# Fitting a nanobody to a Brassica LOB domain protein

A tryptophan sits on one helix of our site, in a LOB domain-containing protein from Brassica, with other hydrophobic side chains nearby. The structures and binding effects we will discuss were all computed, never measured.

Here is the target: MEALGTDTKHGRCCVCMVKNKICTRKCEFAAYFPNEMQGDYEAGTKLFGTPNIIRMMKLAPHEQKHLLASSILKEGAAWIRGGYGVI

And here is the starting nanobody: EVQLVESGGGLVQPGGSLRLSCAASGVNSEYSAMGWFRQAPGKGREFVATHAGKAFGGRTNYADSVKGRFTISRDNAGNSVYLQMNSLRAEDTAVYYCLFRPLLAYSAEPQPNYWGQGTQVTVSS

Computed backbone of the complex, before any changes:
Amino acid sequence: MEALGTDTKHGRCCVCMVKNKICTRKCEFAAYFPNEMQGDYEAGTKLFGTPNIIRMMKLAPHEQKHLLASSILKEGAAWIRGGYGVI
Amino acid sequence: EVQLVESGGGLVQPGGSLRLSCAASGVNSEYSAMGWFRQAPGKGREFVATHAGKAFGGRTNYADSVKGRFTISRDNAGNSVYLQMNSLRAEDTAVYYCLFRPLLAYSAEPQPNYWGQGTQVTVSS
Repeated sequence: MEALGTDTKHGRCCVCMVKNKICTRKCEFAAYFPNEMQGDYEAGTKLFGTPNIIRMMKLAPHEQKHLLASSILKEGAAWIRGGYGVI
Repeated sequence: EVQLVESGGGLVQPGGSLRLSCAASGVNSEYSAMGWFRQAPGKGREFVATHAGKAFGGRTNYADSVKGRFTISRDNAGNSVYLQMNSLRAEDTAVYYCLFRPLLAYSAEPQPNYWGQGTQVTVSS
């Protein structure tokens, strides 16, 4: 299903995009890393890597997953912009 | 309580080498960045190098001014970070500060930076 994997901004979350998998209604990452966050998610992978992001998200308590996702994206962006030079 | 202890500073001639060490205690360092910043008299604190930790592939960053001369490394436990400084120049003279930054958070707020008290490096003839 190449059209689902390559061109739909609404179909696959960032995690499923990287894994080249269909993003179903039951996807546990779609609410946290929706497709429109591709740029920020990519920065996050430069620091953490998708396997680590998945592990951290799965371990986090449900009520804290949005905060964790936000932190992952922010730390990745800081890393990309020259490590922590402006921290 | 986070505690950072730097060592290894001193006086060295241009072209010389020093190795800085920083030991962190009171932390779980598995999901943390550690690194070094420096401050010369009358100037702001300047980024030198960071190490993202083993859990994240040991990724490193360096300021352009030190690339190729300085190497950051971290022990296997991740509680200590080292800075090997080679080909030292007068402009490397500064107080060097150890950084510890937790990377895991359930917070919208920026992660805190924890700093050591610093170790003086002086490069002079």

Numbering runs sequentially along each chain, without an antibody scheme. Mutations always belong to the nanobody, and each mutant was compared with the parent sequence, the best design up to that point.

## 1. N113D

We began in CDR3, where N113 only grazed target I87. Aspartate was predicted to impair binding severely, and no reliable pose emerged. The added negative charge may have mattered, but so faint a contact explains little.

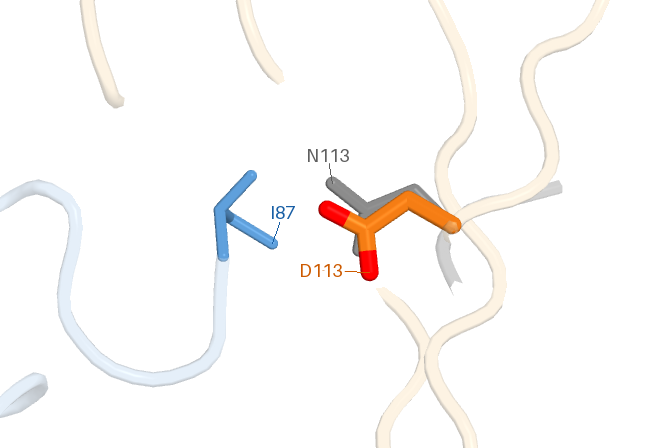
N113D near target I87, with the old side chain gray, the new one orange and target residues blue. In every panel, a dashed line is a polar contact in that particular model; some don't hold up in repeat predictions, and the text doesn't count them.

## 2. Y31F + R59F + Y106W

Y31 in CDR1 hydrogen-bonded to target R55, R59 in CDR2 lay against target L47, and Y106 in CDR3 covered target A60, P61, Q64 and L68. Predicted binding fell sharply. With three mutations and no trustworthy pose, we cannot assign blame.

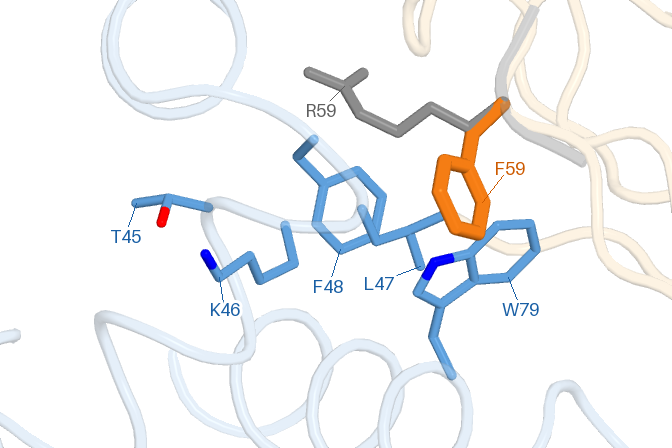
R59F laid onto the parent pose, near target L47, F48 and W79.

## 3. A52F

The small CDR2 residue A52 rested on target W79. Phenylalanine was predicted to impair binding, leaving the pose uncertain. Perhaps a rigid ring was too bulky here.

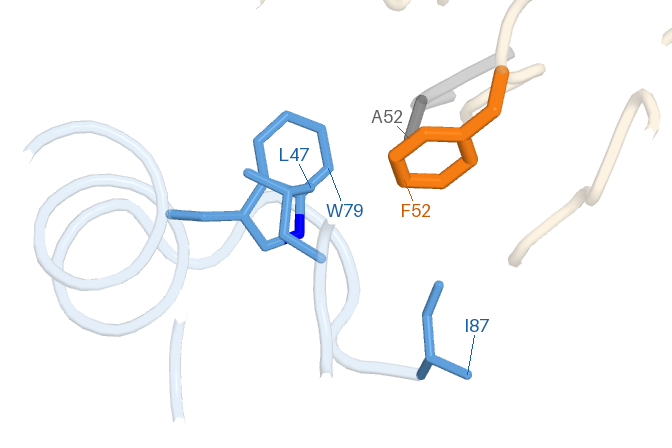
A52F with target L47, W79 and I87.

## 4. Q111H

Q111 in CDR3 just brushed target E75. Histidine left predicted binding essentially unchanged. It made no lasting contact, suggesting a peripheral position.

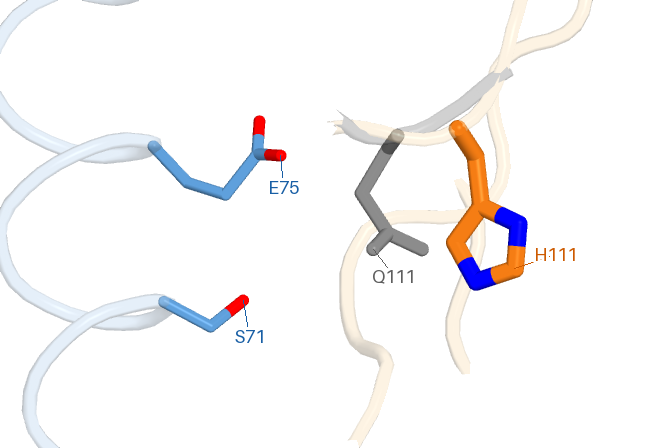
Q111H with target S71 and E75.

## 5. R59W

Next, tryptophan alone replaced the arginine beside target L47. This was predicted to impair binding greatly, and the complex could not be placed with confidence. A broad ring apparently could not stand in for a flexible, positively charged chain.

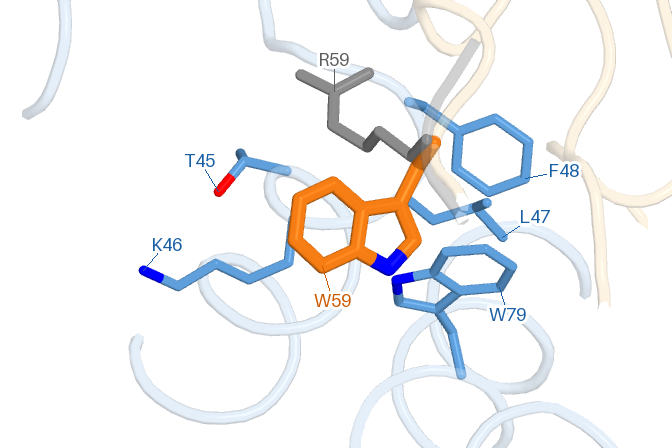
R59W laid onto the parent pose, near target K46, L47 and F48.

## 6. A52L

Leucine now replaced the alanine resting on target W79. It was predicted to improve binding, and this mutant became the parent sequence.

L52 packed against target L47 and F48, and the pose shifted. Nanobody A33 moved from target Y84 to W79, while the backbone of nanobody A55 gained a hydrogen bond to target R55. Leucine probably filled space that alanine left empty, without the bulk of phenylalanine.

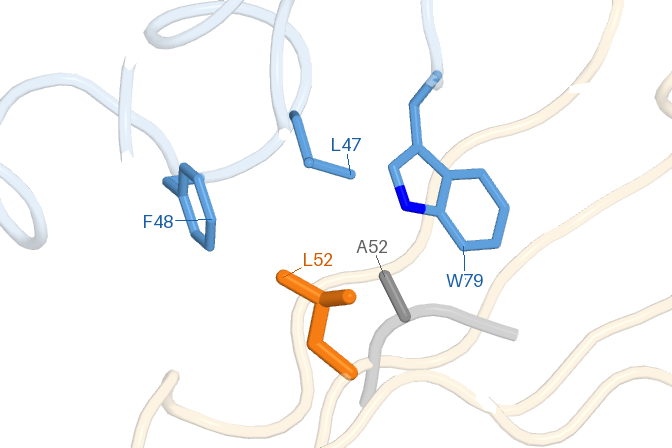
A52L with target L47, F48 and W79.

## 7. T50Y + R59I + L103Y

In the shifted pose, CDR2's T50 touched target W79, and CDR3's L103 touched target F48 and E75. Nanobody R59 hydrogen-bonded to the backbone of target K46 and L47 and lay along F48 and G49.

The combination was predicted to impair binding badly, with no dependable pose. Isoleucine cannot make those side-chain hydrogen bonds, though either tyrosine might also have crowded the interface.

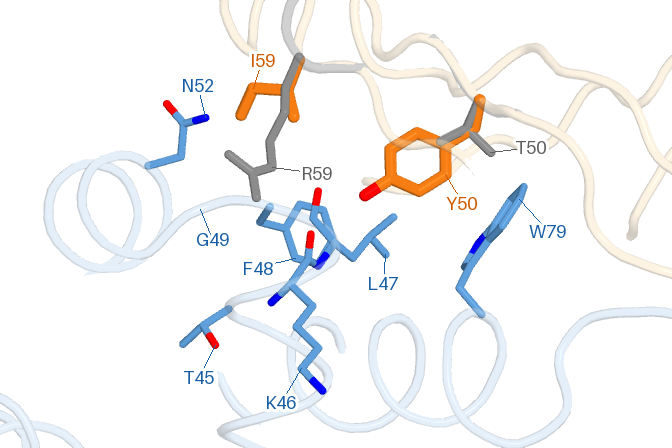
R59I + T50Y laid onto the parent pose, near target K46, L47, F48 and W79.

## 8. R59E

Here we reversed the charge of the residue bonded to the backbone of target K46 and L47. A large loss of binding was predicted, and no credible pose remained. Backbone carbonyls at a helix end welcome hydrogen-bond donors and positive charge, and glutamate supplies neither.

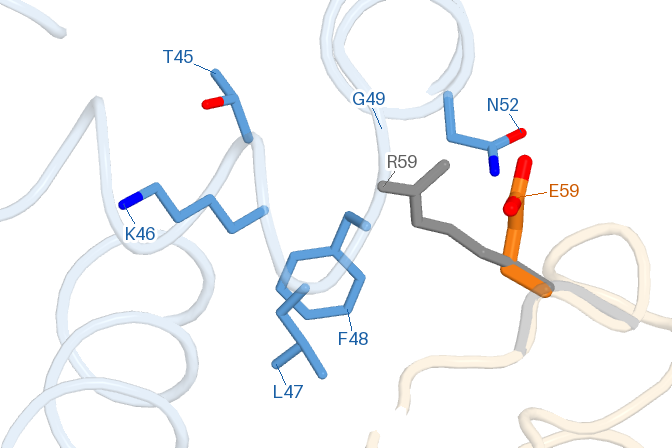
R59E laid onto the parent pose, near target K46, L47 and G49.

## 9. F56G

F56 in CDR2 packed against target F48 and M56, its backbone bonding to target N52. Glycine was predicted to impair binding heavily, and the pose became unreliable. It likely removed hydrophobic packing and loosened the loop too.

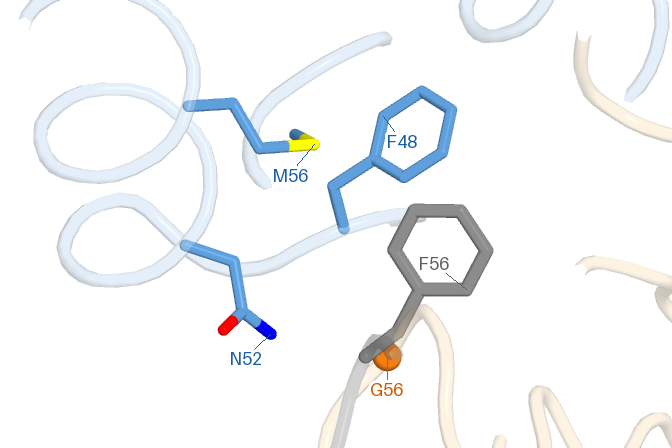
F56G laid onto the parent pose, near target F48, N52 and M56.

## 10. L52F + P102R + L104F

Nanobody L52 touched target L47 and F48. In CDR3, P102 skimmed target E75, and L104 nestled among target F48, M56, L68, S71 and I72. Predicted binding dropped steeply, with no convincing pose. Phenylalanine at 52 had already fared poorly alone, making it one suspect.

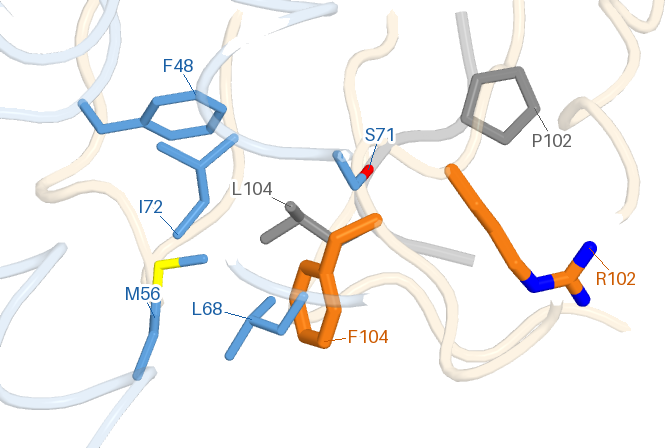
L104F + P102R with target F48, M56, L68, S71 and I72.

## 11. Y106R

Nanobody Y106 now leaned on target Q64 and L68. Arginine was predicted to leave binding much as it was. It held no steady contact, so the ring seemed dispensable, although new packing between framework F47 and target Y84 may have compensated.

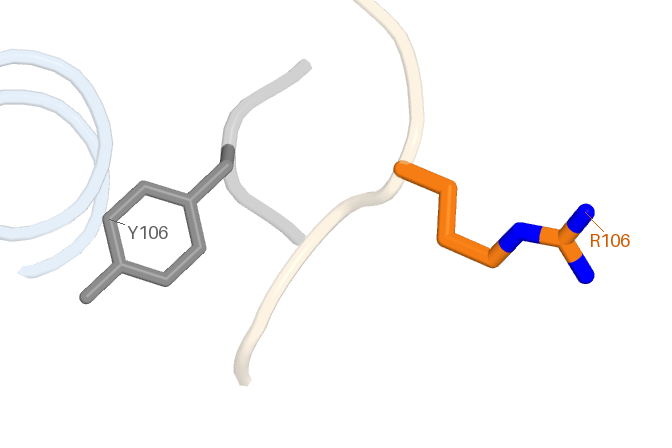
Y106R, with the old binder laid onto the new pose and no target residue close enough to draw.

## 12. R59W

We met this mutation again, now with R59 bonded to the backbone of target K46 and L47. It was predicted to impair binding. Tryptophan only grazed target T45, K46 and L47, and the lost hydrogen bonds probably account for the decline.

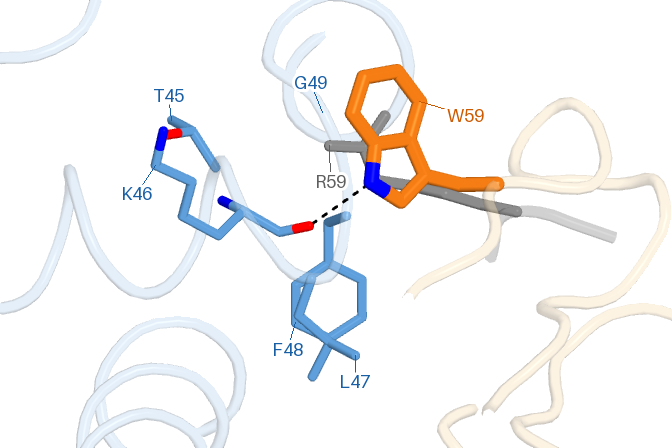
R59W with target T45, K46, L47, F48 and G49.

## 13. A55I + Y106F + S107G

The backbone of nanobody A55 bonded to target R55, Y106 touched target Q64 and L68, and S107 lightly met target S71. Predicted binding hardly moved. I55 kept the bond, which needs no particular side chain, while F106 retained target L68 and G107 brushed target L67.

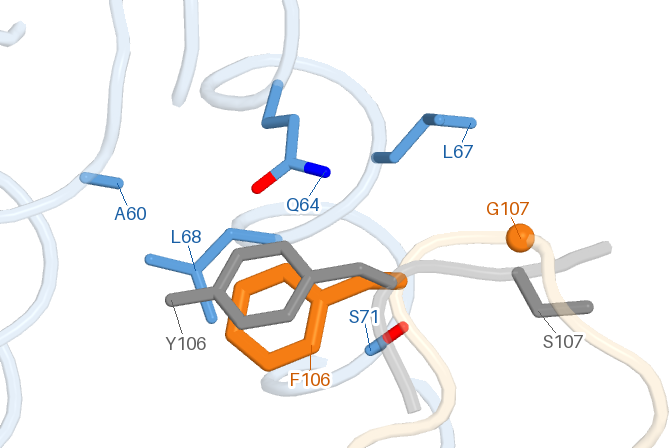
Y106F + S107G with target Q64, L67, L68 and S71.

## 14. F56K

Lysine replaced the ring lying on target F48 and M56. This was predicted to impair binding severely, and no pose could be trusted. Taken with the glycine result, this suggests that the patch needs a large hydrophobic partner.

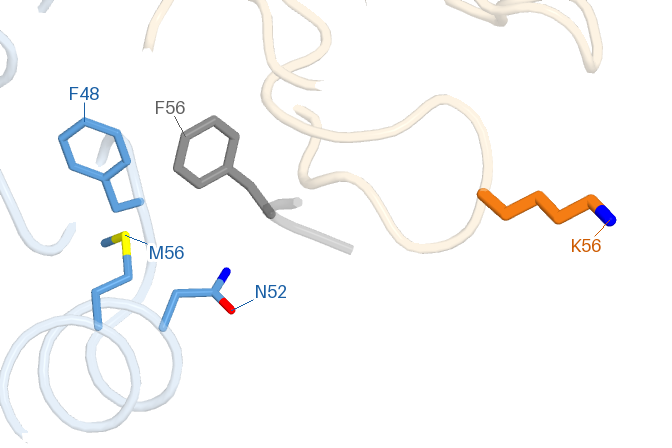
F56K laid onto the parent pose, near target F48, N52 and M56.

## 15. R59H

Could histidine replace the arginine bonded to the backbone of target K46 and L47? It was predicted to impair binding. H59 kept the bond to target K46 and the packing on F48 and G49, but lost the bond to L47. A shorter, mostly neutral donor evidently did only part of the job.

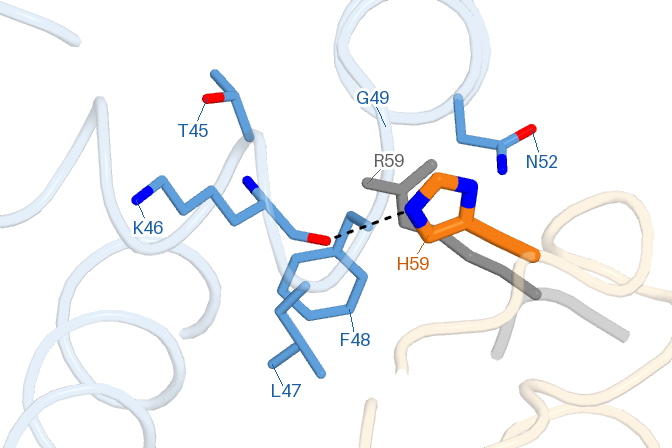
R59H with target K46, L47, F48 and G49.

## 16. A55V + L104D + Y106L

Nanobody A55 bonded to target R55, L104 sat in the hydrophobic patch around target M56 and L68, and Y106 touched target Q64 and L68. Together, the mutations were predicted to impair binding.

The pose shifted, and neither V55 nor D104 held a steady contact. L106 touched target L68 and made a backbone bond to S71. Putting a charge in a greasy patch is a plausible cause, though it was not isolated.

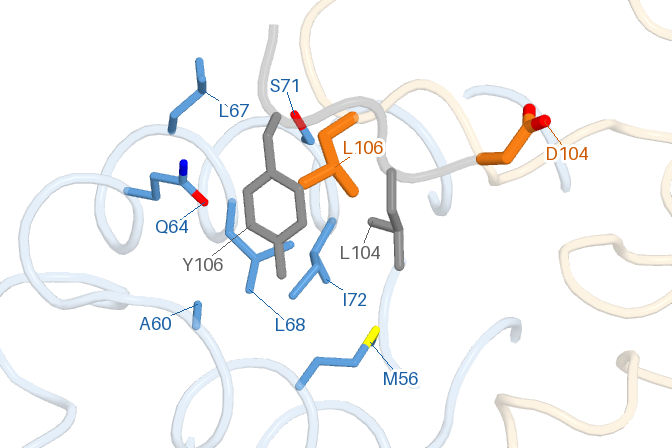
Y106L + L104D with target M56, Q64, L68 and S71.

## 17. A105L

A105 in CDR3 scarcely reached target S71. Leucine was predicted to improve binding, giving us a new parent sequence.

L105 packed against target F48, M56, L68 and S71, with a backbone hydrogen bond to S71. It took over F48 and M56 from nanobody L104, presumably fitting that patch better. Nanobody R59 and N61 also gained bonds to the backbone of target T45 and K46, respectively.

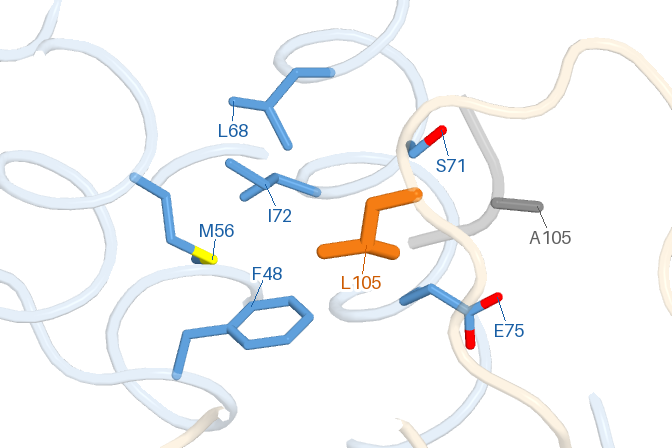
A105L with target F48, M56, L68 and S71.

## 18. P102R + Y106L + N113S

Nanobody P102 had no stable contact, Y106 touched target A60, Q64 and L68, and N113 now lay against target Y84. The trio was predicted to improve binding, and all three were carried forward.

R102 found no steady partner, L106 kept target Q64 and L68, and S113 only skimmed target Y84. Framework F37 gained target G82. These contacts do not explain the gain, and no single mutation can claim it.

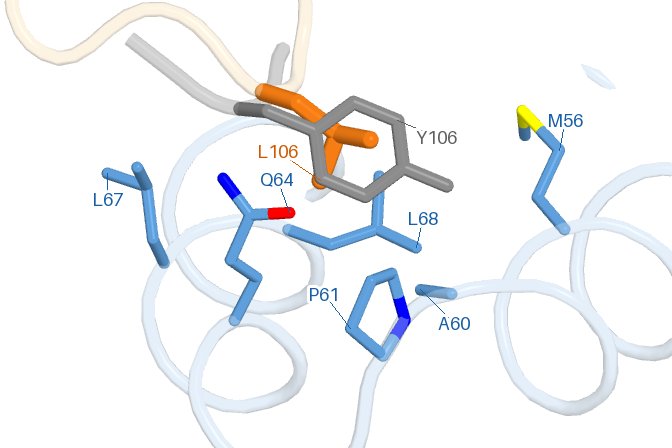
Y106L with target A60, Q64, L67 and L68.

## 19. A33G + L52P + L99A

A33 in CDR1 touched target W79, L52 touched target L47 and F48, and L99 in CDR3 touched target W79 and Y84. The mutant was predicted to impair binding greatly.

The pose shifted. G33 and P52 kept only faint contacts, A99 lost target Y84, and framework F37 let go of target Y84 and G85. Trimming three side chains probably hollowed out the interface.

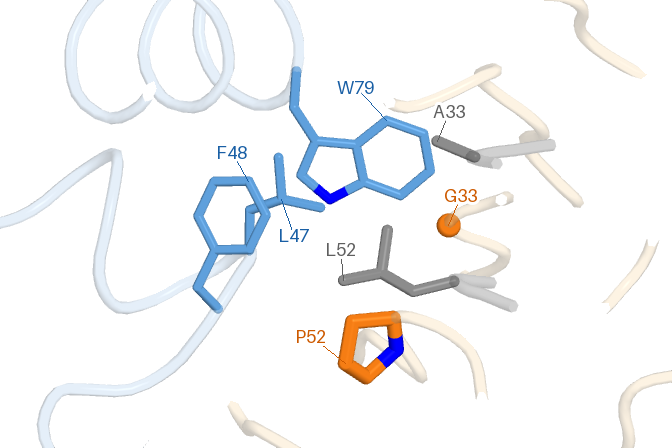
L52P + A33G with target L47, F48 and W79.

## What this target wants

The best design was mutant 18, carrying A52L + P102R + A105L + Y106L + N113S: EVQLVESGGGLVQPGGSLRLSCAASGVNSEYSAMGWFRQAPGKGREFVATHLGKAFGGRTNYADSVKGRFTISRDNAGNSVYLQMNSLRAEDTAVYYCLFRRLLLLSAEPQPSYWGQGTQVTVSS

It was predicted to bind far better than the starting nanobody, although its modelled interface was only moderately confident.

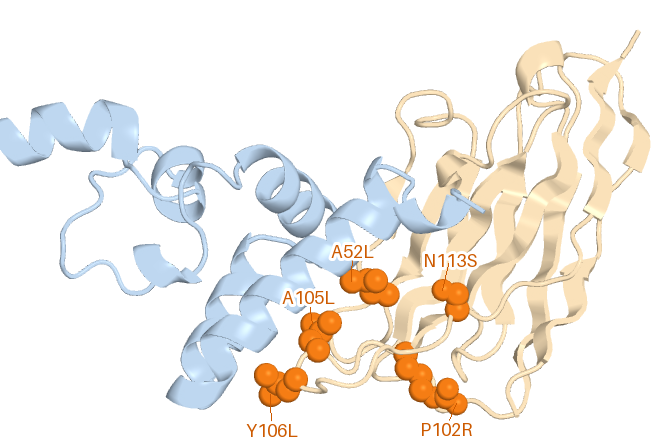
The final complex, with the target pale blue, the nanobody pale orange and side chains differing from the start as orange spheres.

The predictions favor hydrophobic cover around target F48: leucine at nanobody 52 reaching target L47, phenylalanine at 56 reaching target M56, and leucine at 105 reaching target M56 and L68. They also favor arginine at nanobody 59, bonding to the backbone of target T45, K46 and L47.

Target W79 and Y84 were held by a cluster including nanobody F37, L99 and R101, the last also forming a salt bridge with target E75, though none was tested alone. Nanobody positions 106 and 111 appeared more forgiving.

The predictions argue against replacing nanobody R59, putting phenylalanine at 52, glycine or lysine at 56, or aspartate at 113. With less certainty, they also discourage a charge at 104 and shrinking the side chains around target W79.